# Design review: a minibinder against an archaeal ACT domain-containing protein

The target was an ACT domain-containing protein from Archaea.

Target sequence: MTADSETKEIKITPVGLDEQRKPIKLRITMEDAPGSLAKIASTFGSLGISLMYGESVIIEKEKKAMWTVISPTPDISLDELEQKLKDEGDALNVEVVPL

Starting binder: SRYRVKARLEGGIEAEIEYDPETDELPAKIKLKPGQKALLFVVVADDEDELRRFVENQRREGYEVLADNIERNKVTGKYELTLIIR

Co-folded model of the target and the binder:
């Protein structure tokens, strides 16, 4: 849900929960080009990670975009997740934000 | 202050509601329904304290807060709350 009066915005969406895995937030920087988001998403799919939420924004037109995702904490280490996102997904940067 | 808020409901349906974050009650249209697991809020404001009050209001209403991260967006200078409740 996005507020459209004043500077306050609210987005509200129902999400699924994994009762055994605390949610984490990832900010993934990628090229602003066709197919970039699909590569990142395919990497999550190959790892069997179900995303709870995703929002993409353009940081610098035709150069950089950022995908913010919320997912259950994965079974693999966060370092391994980052490496696969970079190697297989062509991510430029991956930031993990504890929730 | 009251907001005119656009809610994205399950199924991609967008609804407009009036919402006052100070009253600590979610409108009936966006409350969890049987079978739903949790609500995710992404709340943007100029004032970080308003976001903290938003979280406290949800706790006062009896919701379990599963996540309540507040960060400053470096591009806009605004604060963003990522809140998950059930």
């Amino acid at each position: 849900m996005t507020a459209d009066s004043e500077t306050k915005e609210i987005k509200i969406t129902p999400v699924g929960l994994d009762e055994q895995r605390k949610p984490i937030k990832l900010r993934i920087t990628m090229e602003d080009a066709p197919g970039s988001l699909a590569k990142i998403a395919s990497t999550f799919g190959s790892l069997g990670i179900s995303l709870m939420y995703g929002e993409s924004v353009i940081i610098e037109k035709e150069k950089k975009a950022m995908w913010t995702v919320i997912s259950p904490t994965p079974d693999i280490s966060l370092d391994e997740l980052e490496q696969k996102l970079k190697d297989e997904g062509d991510a430029l940067n991956v930031e993990v934000v504890p929730l | 202050s009251r907001y005119r808020v656009k809610a994205r409901l399950e199924g991609g349906i967008e609804a407009e509601i009036e919402y006052d974050p100070e009253t600590d009650e979610l409108p009936a249209k966006i409350k969890l329904k049987p079978g739903q697991k949790a609500l995710l809020f992404v709340v943007v404001a100029d004032d970080e304290d308003e976001l903290r009050r938003f979280v406290e209001n949800q706790r006062r209403e009896g919701y379990e807060v599963l996540a309540d991260n507040i960060e400053r967006n470096k591009v806009t200078g605004k604060y963003e709350l990522t809140l998950i409740i059930r």

All structures and binding outcomes described here were computed, not measured.

## The paired strand and its surroundings

Trial 1 made the mutation V44I in the binder's third strand, and the predicted complex strengthened. Valine and isoleucine both formed a backbone hydrogen bond with target Glu9, so the contacts did not explain the gain. The variant became the template, meaning the best design so far, on which the next mutation was made and against which it was judged.

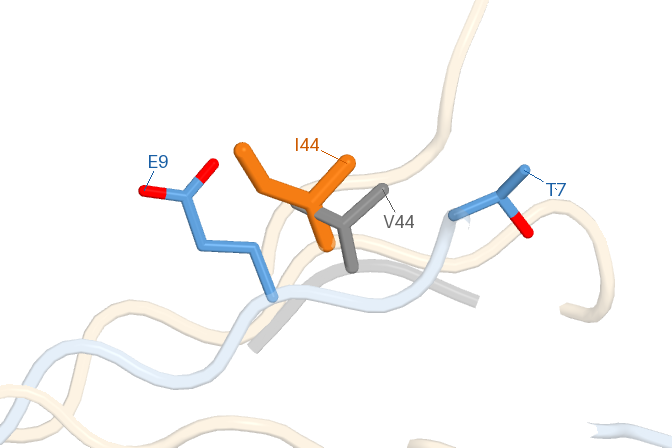
V44I beside target Thr7 and Glu9, with the old side chain in gray, the new one in orange and target residues in blue. Dashes in these pictures mark polar contacts in a single prediction; the discussion ignores those that don't recur across predictions.

Trial 2 tested E50Q in the binder's first helix, and the variant was dropped as a worse predicted binder. Glu50 had formed a salt bridge with target Lys8. Glutamine, similar in size but neutral, still lay against that lysine, which suggested that the charge was what mattered.

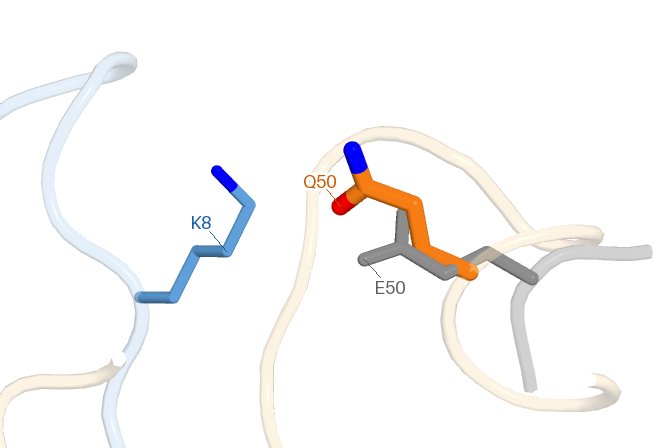
E50Q with target Lys8.

In trial 3, the modelled grip of the P27L variant neither tightened nor loosened, and the template was unchanged. Neither residue at this loop position made a lasting contact with the target. The pose did shift: among other changes, binder Ile17 met target Ile10 while binder Val5 left it, with no net benefit.

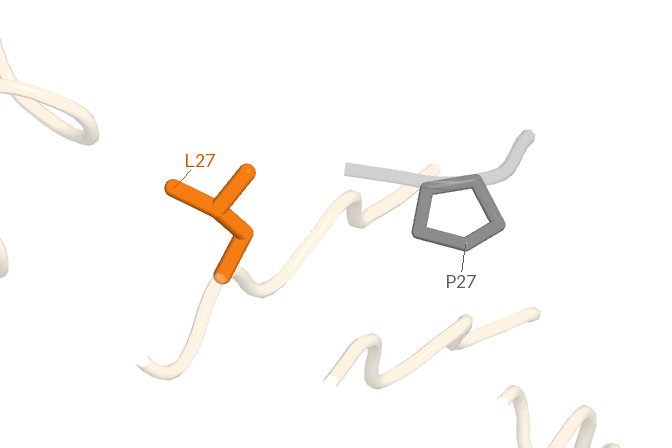
P27L with the old binder laid onto the new pose and no target residue near enough to draw.

Trial 4 introduced A45S in the third strand, and predicted affinity was maintained. Alanine had no consistent partner on the target, and serine only grazed target Lys8, apparently too lightly for its hydroxyl to matter. Ala45 stayed.

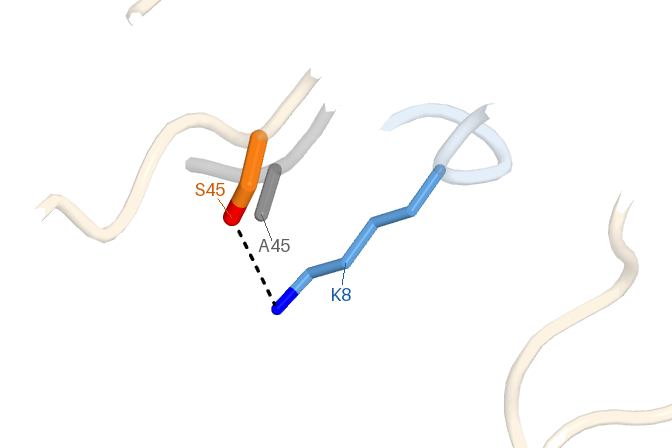
A45S with target Lys8.

With F41L in place in trial 5, predicted binding was weaker than for the template. Both side chains rested on target Ile12 from the third strand, but the smaller leucine probably covered it less fully than the aromatic ring had. Added packing between binder Glu50 and target Lys8 did not compensate, and Phe41 was retained.

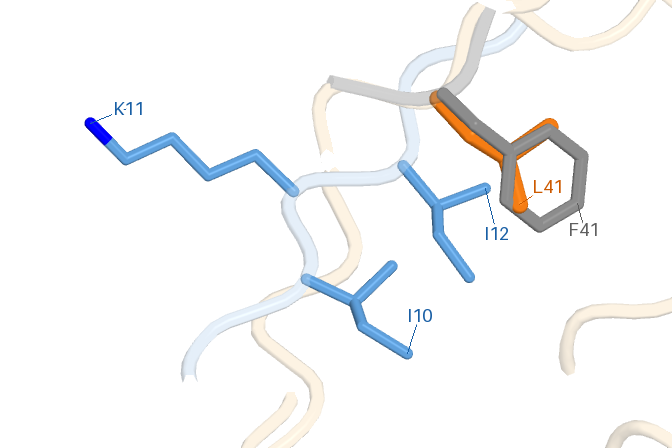
F41L with target Ile10, Lys11 and Ile12.

## The target's C-terminal end

Trial 6 compared the template with its N69R variant, and the better predicted binder was the variant. Asn69, in the binder's fourth strand, had touched only target Leu99. Arginine kept that contact, lay against target Val97 and formed a hydrogen bond to the backbone of target Pro98. Its length seemed to suit this site, offering an aliphatic stem to the hydrophobic side chains and a hydrogen-bond donor at the tip. N69R joined V44I in the template.

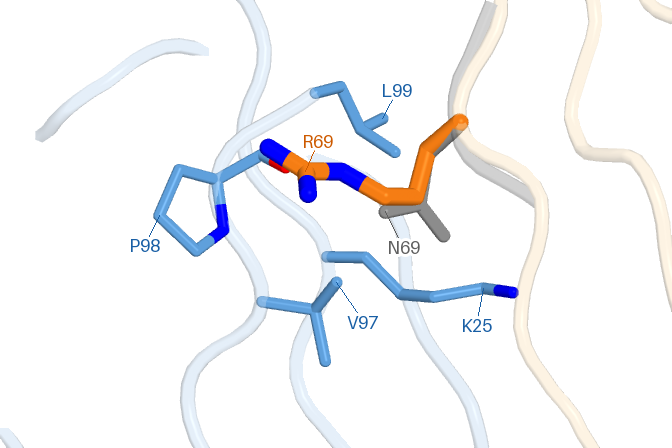
N69R with target Lys25, Val97, Pro98 and Leu99.

## Both sides of the target's N-terminal strand

After K6V in trial 7, the modelled complex held together about as well as before. This position in the binder's first strand made backbone hydrogen bonds with target Ile10 and Ile12 whether it carried lysine or valine. Its contribution appeared to come mainly from the main chain, and the mutation was not carried forward.

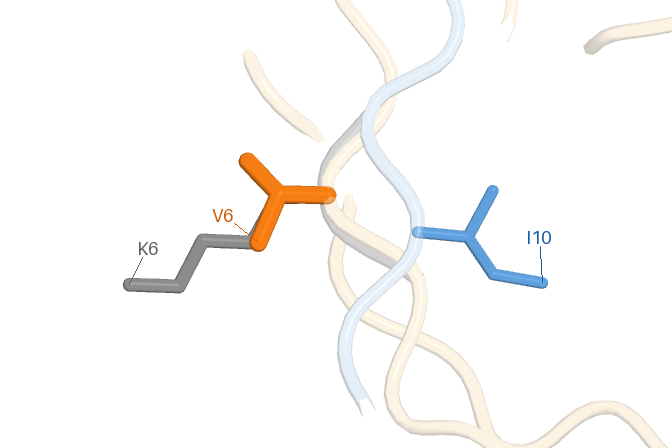
K6V with target Ile10.

The L40V variant of trial 8 brought no predicted gain or loss. Leu40, in the binder's third strand, had formed a backbone hydrogen bond with target Thr13 and nestled among target Thr13, Val15, Tyr53 and Ile70. Valine gave up only the packing against Thr13, while binder Lys37 gained a backbone hydrogen bond with target Val15. A smaller aliphatic residue thus seemed adequate for this largely hydrophobic patch, though the template kept leucine.

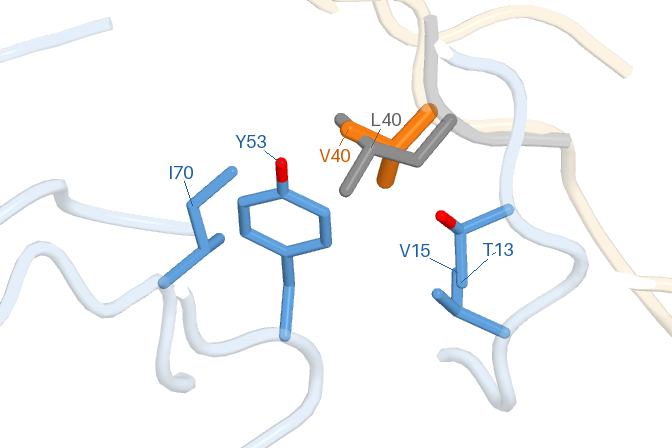
L40V with target Thr13, Val15, Tyr53 and Ile70.

In trial 9, A38I loosened the binder's predicted grip. Alanine, at the start of the third strand, had made a backbone hydrogen bond with target Val15. Isoleucine preserved it and added packing against target Val15 and Leu17, and further contacts appeared elsewhere, including a salt bridge from binder Arg8 to target Glu9. These gains did not explain the result, although the bulkier side chain may have fitted awkwardly. Ala38 stayed.

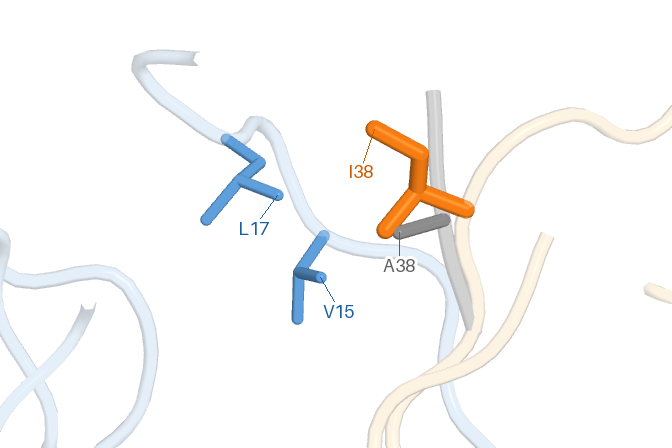
A38I with target Val15 and Leu17.

Trial 10 introduced L39P, and predicted affinity worsened sharply. Binder Leu39 had rested against target Pro14, whereas the variant could not be placed reliably on the target and was discarded. Proline lacks an amide hydrogen and restricts the backbone, so it plausibly distorted the third strand between binder Ala38 and Leu40, both of which paired with the target.

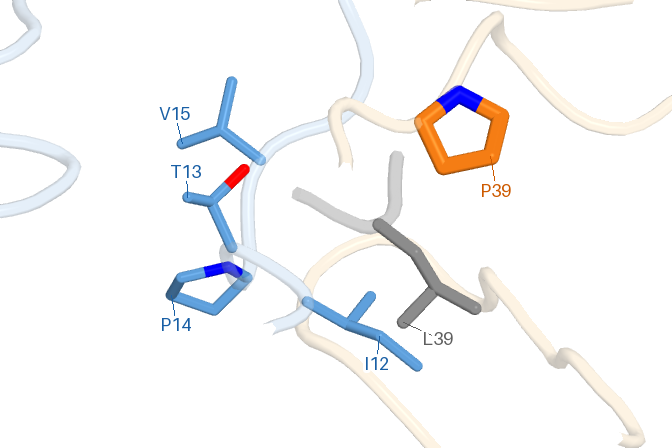
L39P with target Ile12, Thr13, Pro14 and Val15.

## The face of the binder's sheet

With I84T in the fifth strand in trial 11, computed binding was far weaker than for the template. Binder Ile84 had sat against target Pro23, but threonine lost that contact and merely brushed target Leu17. Binder Leu40 also lost its packing with target Thr13 and Tyr53, and binder Leu66 left target Leu17, while binder Val75 reached target Ile59 and Met66. The smaller, polar residue may have removed a hydrophobic support for the surrounding interface. Ile84 was retained.

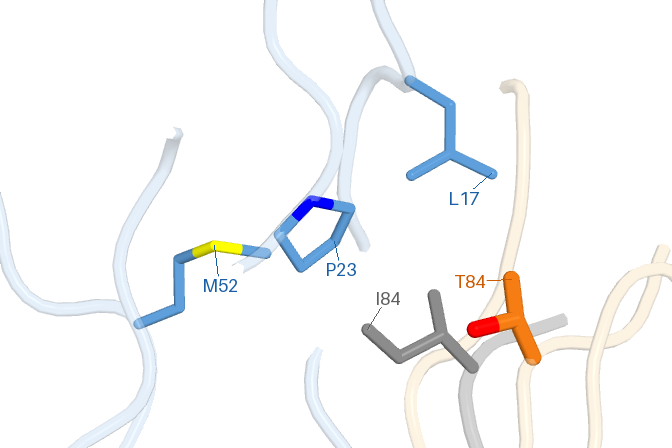
I84T with target Leu17, Pro23 and Met52.

Between the template and the L40Y variant of trial 12, the better predicted binder was the template, which stood unchanged. Tyrosine kept the backbone hydrogen bond with target Thr13 and the contacts with target Val15, Tyr53 and Ile70. It lost the packing against Thr13, but so had valine, without penalty. A likelier cause was the bulk or polarity of the phenol ring, perhaps linked to binder Glu71 losing its contact with target Val97.

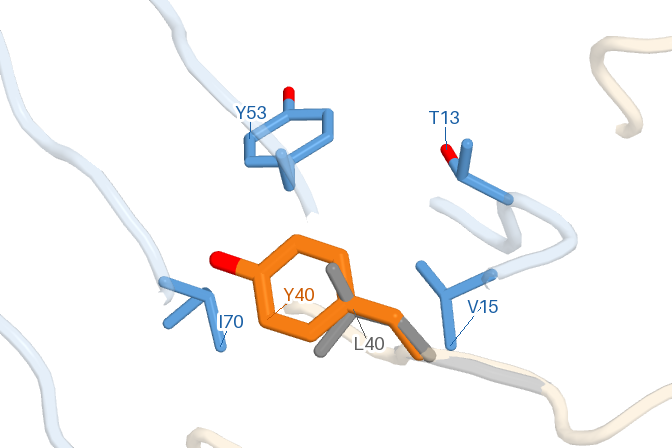
L40Y with target Thr13, Val15, Tyr53 and Ile70.

## The target's basic patch and the region around its Ile12

Owing to E71K in trial 13, the predicted complex weakened greatly, and the mutation was rejected. Glu71, in the binder's fourth strand, had formed salt bridges with target Lys25 and Arg27 and touched target Val97, while lying near the like charge of target Glu95. With lysine, no trustworthy binding arrangement emerged. Reversing the charge presumably turned attraction to the basic residues into repulsion.

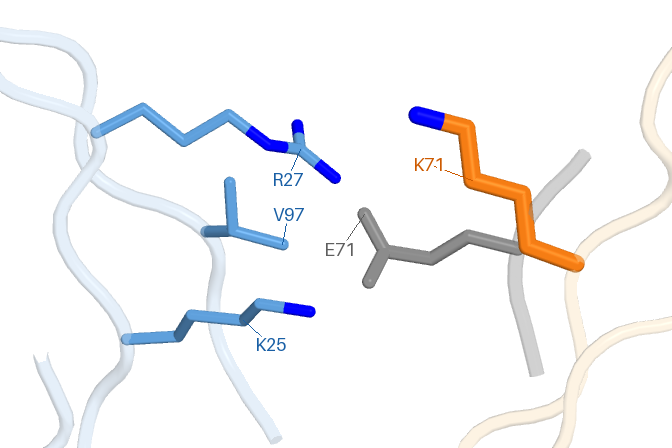
E71K with target Lys25, Arg27 and Val97.

The I30M variant of trial 14 was neither a gain nor a loss in predicted binding. From a binder loop, both isoleucine and methionine leaned on target Ile12, suggesting that this contact tolerated different hydrophobic shapes. The template kept Ile30.

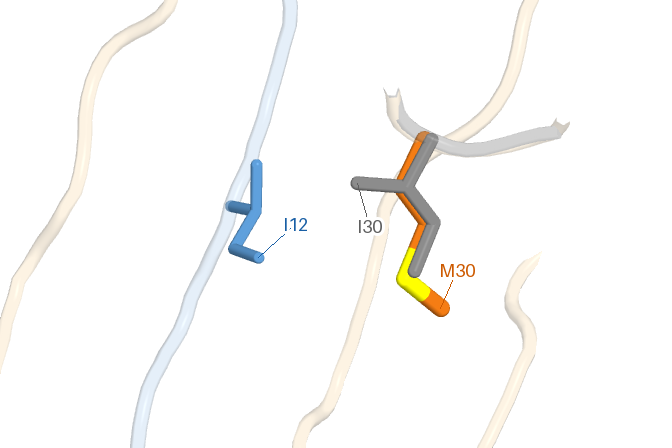
I30M with target Ile12.

In trial 15, E71D tightened the modelled grip by a large margin. Aspartate had the same partners as glutamate: it formed salt bridges with target Lys25 and Arg27, touched Val97 and remained near Glu95. Elsewhere, binder Tyr3, Leu26 and Asn73 gained contacts with target Glu9, Ile12 and Arg27 respectively, and binder Ala67 left target Leu99. Taken with E71K, this suggested that the site favored a negative charge, and that a shorter side chain might let the two proteins settle together better. E71D entered the template.

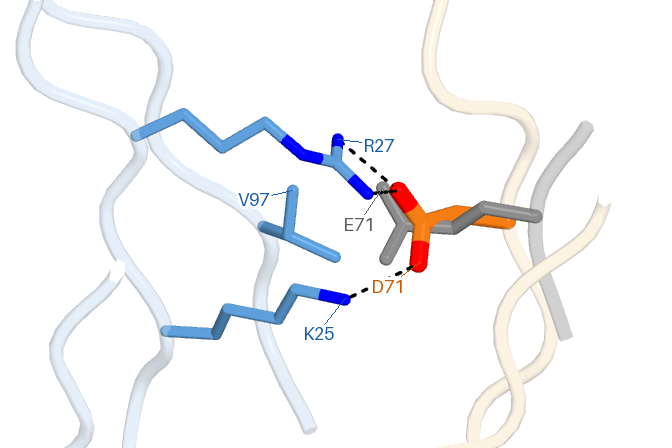
E71D with target Lys25, Arg27 and Val97.

Trial 16 introduced R8F in the binder's first strand, and predicted affinity worsened. Like arginine, phenylalanine made a backbone hydrogen bond with target Ile12 and lay against target Thr13, but binder Gln36 lost its contact with target Pro14. The rigid ring may have disturbed nearby packing, though its own contacts offered no explanation. Binder Arg8 stayed.

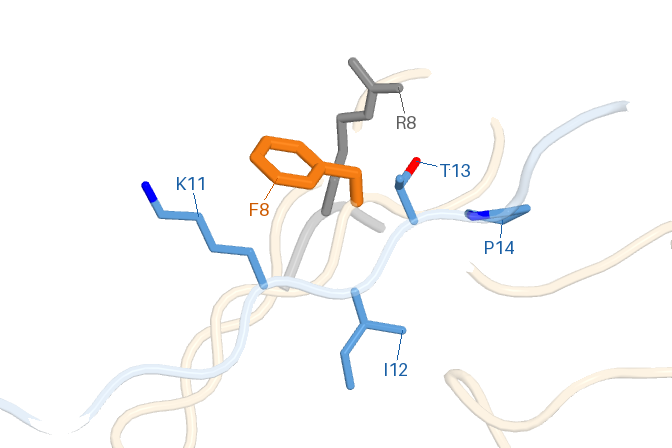
R8F with target Lys11, Ile12, Thr13 and Pro14.

## The interface as a whole

The best design came from trial 15 and carried V44I, N69R and E71D. It was predicted to bind far better than the starting design, and its interface was modelled with confidence.

Final binder: SRYRVKARLEGGIEAEIEYDPETDELPAKIKLKPGQKALLFVVIADDEDELRRFVENQRREGYEVLADRIDRNKVTGKYELTLIIR

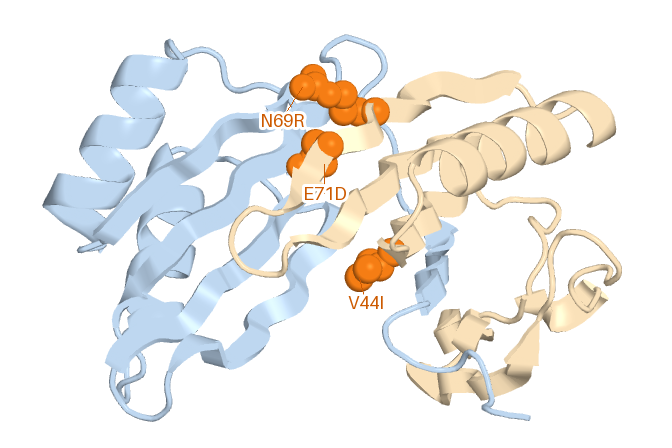
The whole final complex, with the target in pale blue, the binder in pale orange and the side chains changed by V44I, N69R and E71D as orange spheres.

The predictions favored a binder that paired its first and third strands with the target's Lys8 to Val15 segment, through the backbones of binder positions 4, 6 and 8 and of 38, 40, 42 and 44. Along the third strand they preferred a small alanine at 38, an aliphatic leucine or valine at 40, phenylalanine over leucine at 41 and isoleucine over valine at 44. On the face of the sheet, they favored hydrophobic Ile84 against target Pro23.

Around that core, they favored an acid at binder position 71 facing target Lys25 and Arg27, with aspartate well ahead of glutamate, along with glutamate at 50 for target Lys8 and a long arginine at 69 for the target's C-terminal end. The mutations tried at binder positions 6, 27, 30 and 45 made little difference. The predictions disfavored isoleucine at 38, tyrosine at 40, phenylalanine at 8 and neutral glutamine at 50. The changes they penalized most were proline at 39 within the paired strand, a small polar residue at 84 and a positive charge at 71.